The target was a DUF2787 domain-containing protein from Gammaproteobacteria.

Target sequence: MSLRLCRRSFNFRDPKYTADDGGYHPVEIRLEKDGEYWRFCYITDFCYVGSGYCAELAKDLDFDFDAGVFQNLFGTYPIEQGIEMYQIWEQNFVYYVMIAKVFDISFSVEE

Starting antibody Fv: VH: QVQLVQSGAEVKKPGSSVKVSCKASGGTDKLYFTHWVRQAPGQGLEWMGIIMPIVVLIYYNQRFKGRVTITADESTSTAYMELSSLRSEDTAVYYCARVPVKRGDSAALPVWGQGTLVTVSS VL: DIVMTQTPLSLSVTPGQPASISCRSSQSLLASNGKNPLHWYLQKPGQSPQLLIYEGSNRASGVPDRFSGSGSGTDFTLKISRVEAEDVGVYYCMQELQLPLTFGQGTKLEIK

Computed backbone of the complex, before any changes:
Amino acid sequence: MSLRLCRRSFNFRDPKYTADDGGYHPVEIRLEKDGEYWRFCYITDFCYVGSGYCAELAKDLDFDFDAGVFQNLFGTYPIEQGIEMYQIWEQNFVYYVMIAKVFDISFSVEE
Amino acid sequence: QVQLVQSGAEVKKPGSSVKVSCKASGGTDKLYFTHWVRQAPGQGLEWMGIIMPIVVLIYYNQRFKGRVTITADESTSTAYMELSSLRSEDTAVYYCARVPVKRGDSAALPVWGQGTLVTVSS
Amino acid sequence: DIVMTQTPLSLSVTPGQPASISCRSSQSLLASNGKNPLHWYLQKPGQSPQLLIYEGSNRASGVPDRFSGSGSGTDFTLKISRVEAEDVGVYYCMQELQLPLTFGQGTKLEIK
Repeated sequence: MSLRLCRRSFNFRDPKYTADDGGYHPVEIRLEKDGEYWRFCYITDFCYVGSGYCAELAKDLDFDFDAGVFQNLFGTYPIEQGIEMYQIWEQNFVYYVMIAKVFDISFSVEE
Repeated sequence: QVQLVQSGAEVKKPGSSVKVSCKASGGTDKLYFTHWVRQAPGQGLEWMGIIMPIVVLIYYNQRFKGRVTITADESTSTAYMELSSLRSEDTAVYYCARVPVKRGDSAALPVWGQGTLVTVSS
Repeated sequence: DIVMTQTPLSLSVTPGQPASISCRSSQSLLASNGKNPLHWYLQKPGQSPQLLIYEGSNRASGVPDRFSGSGSGTDFTLKISRVEAEDVGVYYCMQELQLPLTFGQGTKLEIK
């Protein structure tokens, strides 16, 4: 059987982002091939919680298109209720990636 | 050194569509942006949009109001720009430009294709 | 959209003499990182645009040192210390602070 790589995961990271100094939140994006097109599986924005040695990255915003849910600091909702938040988030993210170029970008491919 | 080669000149009738191709050679980067810019005869440069193909991130200049579609075929290292519902004022040379993705650098459109003349006439 | 205004729109220069081109933006281009994403291009007759100056003052690879850029905020200048015949063409500034990216109207440089 010839296996085809049909998933991609991307990590967008500002190497200057720390709990103490701030910076641009890391983002993870997963795509899956659907026929000839790629579609978003999820988009996750992370932030540090805690401080100093105890600081850990945690999910800040999560748009899970496969499960149809949106998650923020207050809970999990049907993804339709996150549309306005997503639009605002996306406008900022596109600018940071394409114009301001604030991220180191890495990716991996999977079956 | 990346080189961009665009498809040949086209003559189109009003109301039709055109799809211009931009093939990259000599580059190995998977992380890049492709911009599209046009220039009407005797006029200045007008930015049309940008794509980051591998992540499928795209932004269009609102002036084109859904008439422009930018796509890419990673297997052939080719970007495409399609403009629909053509009008005579869409007569222009269409350029692609490519920028490698690198944090912190302004890449400022260093590499351009040779341009594709699209003439819209009845 | 950020409007970019160039002056003059046309200039004729005797070979060996200096030239100066202005570009003004409708709002400050000073980014939060302290840089001005303002770039200059030359389009020679029959050719694609080529990058000359990026971020206001940095020469692109292969650009002669007779070209220099200066300015910040809303006012930027491209200078050519001694114009040569190969410098003929149209010069454009472009801002990369906001989408959509926008160009100035162009300045046509001719040799007297």

All structures and changes in binding described here were predicted by computation, and none was measured.

The first mutant, VL P37K in CDR-L1 (numbering is sequential along each chain), was a better predicted binder than the starting design. Neither proline nor lysine made a lasting contact with the target. Elsewhere, VH Pro100 and VH Ser106 gained backbone hydrogen bonds to target Lys101 and VH Ala107 met target Ile99, while CDR-H1 lost contacts with target Ile105 and Phe107. The benefit was presumably indirect, perhaps through the seating of CDR-H3. This mutant became the reference, the best design so far and the basis for the next change.

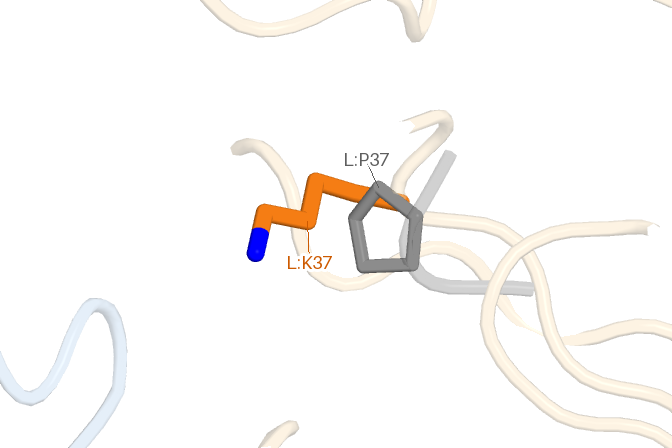
The VL P37K site, with the old side chain in gray and the new in orange; target residues, blue in close-ups, are too distant to appear here. These views use one predicted model apiece and draw its polar contacts as dashes; the text follows the consensus of the predictions, so the two can differ.

VH Y59V, in CDR-H2, was predicted to weaken binding and was not kept. Valine still touched Val94 on the target helix, as tyrosine had, but VH Leu57, VH Ala107 and VL Leu99 lost their respective contacts with target Phe93, Ile99 and Tyr95. A short, branched side chain may have supported the surrounding fit less well than a flat ring.

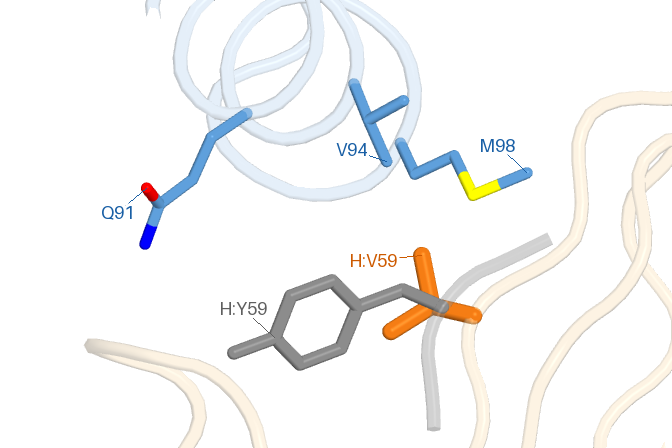
VH Y59V beside target Gln91, Val94 and Met98.

VL L99F, in CDR-L3, ranked higher and became the reference. Leucine had rested against target Tyr95 and Ile99, and phenylalanine reached Val94 and Met98 as well. VL Glu96 gained a salt bridge to target Lys101, while VH Phe33 and VH Pro100 lost contacts with that lysine and VH Leu57 parted from target Met98. Wider coverage of the nonpolar helix surface may have helped in this background, although so many shifts left the cause uncertain.

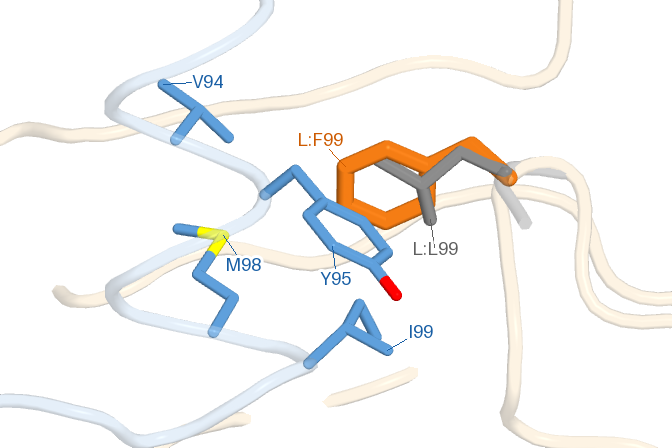
VL L99F with target Val94, Tyr95, Met98 and Ile99.

The CDR-H1 change VH F33V was predicted to improve binding and was carried forward in the reference. Phenylalanine had contacted target Val97 and Met98, whereas valine reached only Met98. However, VH Met52 now met target Met98, and VH Leu57 gained target Val94 and Met98. The VL Glu96 salt bridge was lost, as was the contact between VL Phe99 and target Met98. The smaller side chain plausibly left room for CDR-H2 to settle against the helix.

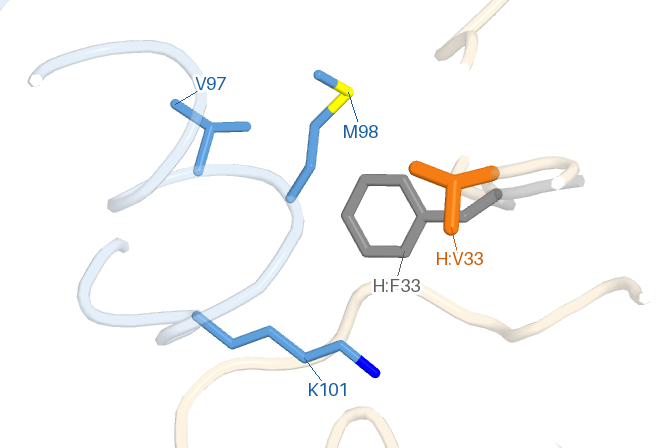
VH F33V with target Val97, Met98 and Lys101.

VH D105E, in CDR-H3, left predicted binding essentially unchanged, and the reference stood. Aspartate and glutamate both merely grazed target Lys101. Lengthening the acidic side chain produced no salt bridge, despite the opposite charge nearby.

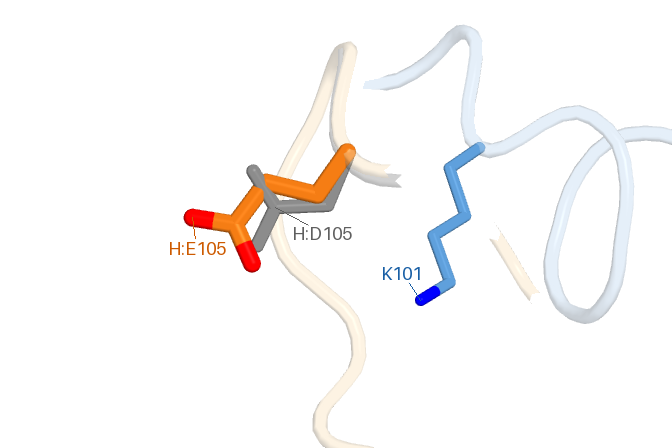
VH D105E near target Lys101.

The VH V33W mutant was a far poorer predicted binder and was set aside. Tryptophan added target Val97 to the Met98 contact made by valine, and VH Val55 and VL Phe99 picked up target Phe12 and Met98, respectively. Yet VH Met52 lost target Met98, and VH Leu57 lost target Val94 and Val97. The ranking at this position thus fell as size rose, from valine through phenylalanine to tryptophan, suggesting that bulk here held CDR-H2 away from the helix.

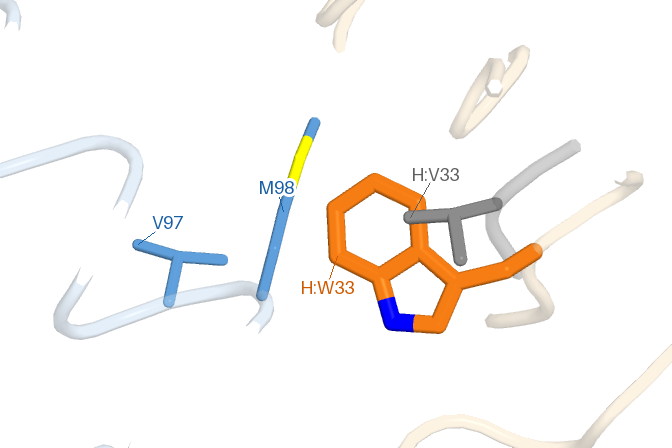
VH V33W beside target Val97 and Met98.

With VH L31I, in CDR-H1, the design ranked about level with the reference, and leucine was retained. Both isomers lay against Ile105 and Phe107 on a target strand, and VH Met52 gained a contact with target Val97. This nonpolar patch appeared indifferent to where the side chain branched.

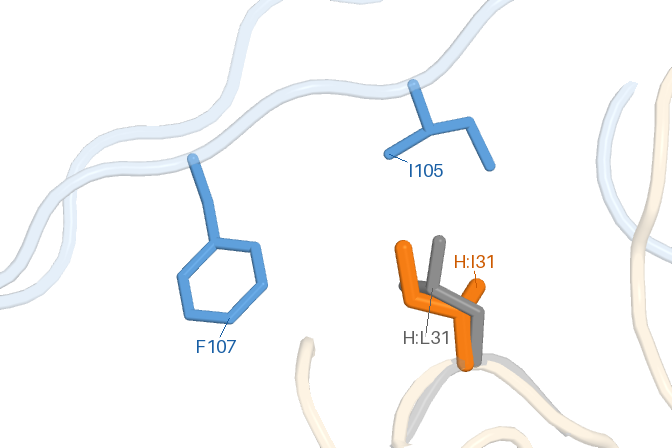
VH L31I with target Ile105 and Phe107.

VH V56G, in CDR-H2, made no appreciable difference to predicted binding and was not adopted. Valine had only brushed target Leu31, Trp38 and Phe40, and glycine stayed marginally within reach of Phe40. The adjacent VH Val55 exchanged target Ile29 for Phe12. Although it faced hydrophobic residues, the removed side chain had apparently contributed little.

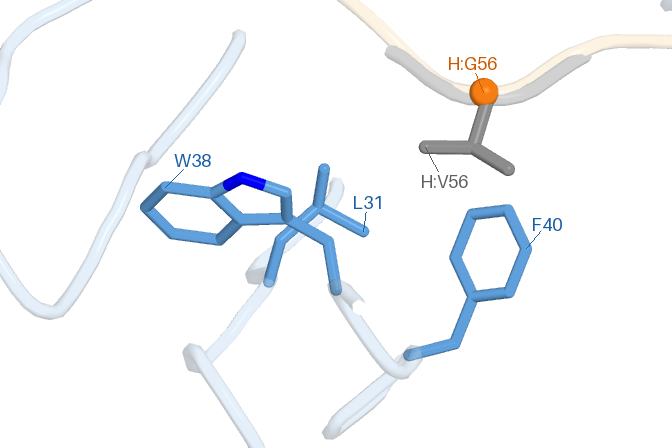
VH V56G near target Leu31, Trp38 and Phe40.

At the next CDR-H2 position, VH L57F was predicted to impair binding severely and was rejected. Leucine had nestled among Phe93, Val94, Val97 and Met98 of the target helix. The mutant was modelled in a different binding orientation, with phenylalanine against target Leu3, Phe10 and Phe107. The larger, rigid ring probably could not fit the space that leucine had filled, so hydrophobicity alone seemed insufficient.

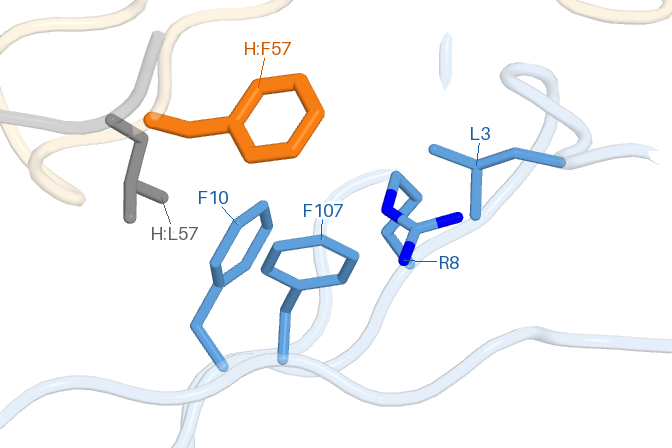
VH L57F with target Leu3, Arg8, Phe10 and Phe107, the previous binder being superimposed on the new pose.

VH V55Y, in the same loop, ranked far lower than the reference, which stayed in place. Valine had packed against the target strand residues Phe10 and Ile29, whereas tyrosine found no consistent partner. A site suited to a compact aliphatic group may have had no room for a long aromatic side chain with a polar tip.

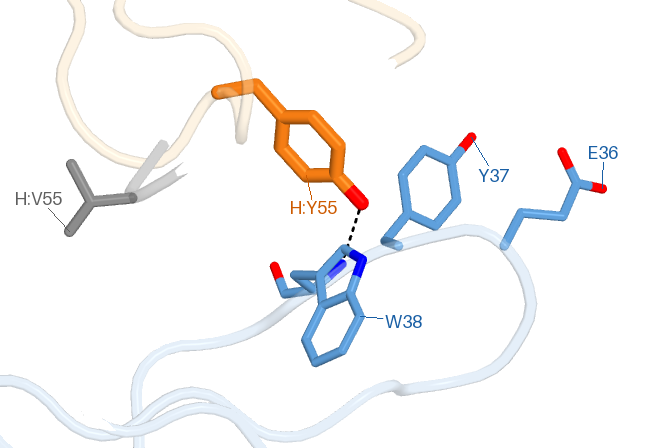
VH V55Y with target Glu36, Tyr37 and Trp38, the previous binder being overlaid on the new pose.

The VL F99N mutant was about as good a predicted binder as the reference and did not replace it. Phenylalanine had covered target Val94, Tyr95 and Ile99, but asparagine only skimmed the last two, and VH Tyr59 lost its contact with target Gln91. The contacts did not explain why this loss of packing was tolerated. The earlier advantage of phenylalanine over leucine therefore could not be read as a need for an aromatic ring.

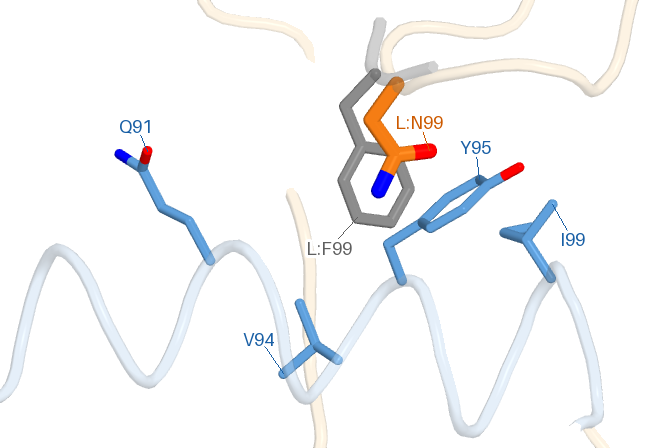
VL F99N with target Gln91, Val94, Tyr95 and Ile99.

VH L57D was predicted to weaken binding greatly and was discarded. No reliable arrangement of the complex emerged, so aspartate could not be assigned any contacts. Leucine had been surrounded by target Phe93, Val94, Val97 and Met98, and a carboxylate there would probably have had to shed its water without gaining a compensating partner. Together with VH L57F, this suggested that the site selected for both shape and nonpolar character.

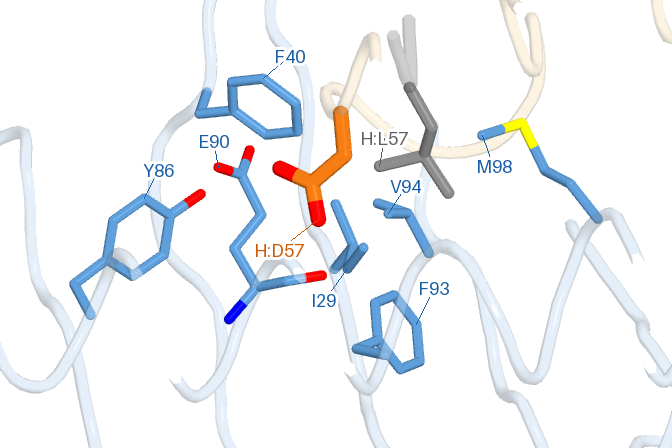
VH L57D placed on the earlier design's pose, with target residues including Phe93, Val94 and Met98.

VH Y59H had a roughly neutral predicted effect, and tyrosine remained in the reference. Tyrosine by now touched target Gln91 and Val94, of which histidine kept only Gln91. Valine had earlier kept the Val94 contact and still ranked lower, so a planar ring may have mattered more than that particular contact, although the two changes were made in different backgrounds.

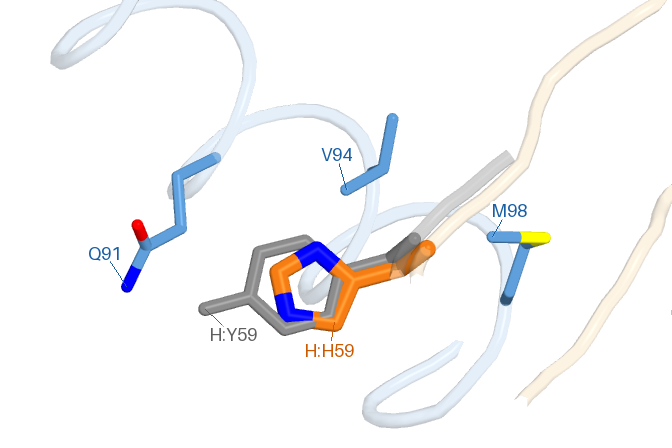
VH Y59H beside target Gln91, Val94 and Met98.

VH P100L, in CDR-H3, ranked about the same as the reference and was not taken up. Proline and leucine each made a backbone hydrogen bond to target Lys101. Because this interaction used the main chain, the identity of the side chain probably mattered little.

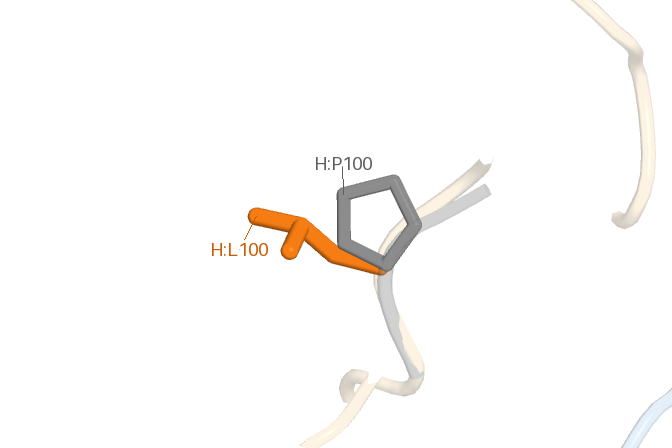
The VH P100L site, with no target residue near enough to be drawn.

The best design overall combined VL P37K, VL L99F and VH F33V. It was a far better predicted binder than the starting design, and its interface was modelled with confidence.

Final sequence: VH: QVQLVQSGAEVKKPGSSVKVSCKASGGTDKLYVTHWVRQAPGQGLEWMGIIMPIVVLIYYNQRFKGRVTITADESTSTAYMELSSLRSEDTAVYYCARVPVKRGDSAALPVWGQGTLVTVSS VL: DIVMTQTPLSLSVTPGQPASISCRSSQSLLASNGKNKLHWYLQKPGQSPQLLIYEGSNRASGVPDRFSGSGSGTDFTLKISRVEAEDVGVYYCMQELQFPLTFGQGTKLEIK

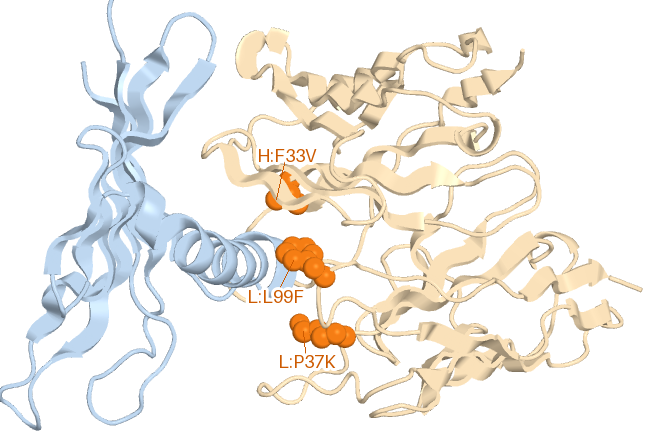
The whole final complex, with the target in pale blue, the binder in pale orange and the side chains that differ from the start as orange spheres.

Taken together, the predictions favored closely fitting nonpolar side chains against the target helix from Phe93 to Ile99 and the nearby strands. The clearest preferences were for leucine at VH 57 on the helix, a compact valine at VH 55 against target Phe10 and Ile29, and a small residue such as valine at VH 33 beside target Met98. A ring, either tyrosine or histidine, suited VH 59, and leucine or isoleucine served at VH 31. Lysine was preferred to proline at VL 37 without steadily touching the target. At VL 99, phenylalanine ranked higher than leucine, though asparagine later did about as well.

Around this core, the modelled interface included backbone hydrogen bonds from CDR-H3 to target Lys101 and from CDR-L3 to target Tyr95. Salt bridges joined VH Glu74 to target Arg8 and VH Arg103 to target Asp104, but no mutant tested them. VH 56, 100 and 105 tolerated the changes tried without benefiting from them. What the predictions most strongly disfavored was aromatic bulk at VH 33, 55 or 57, and a negative charge at VH 57.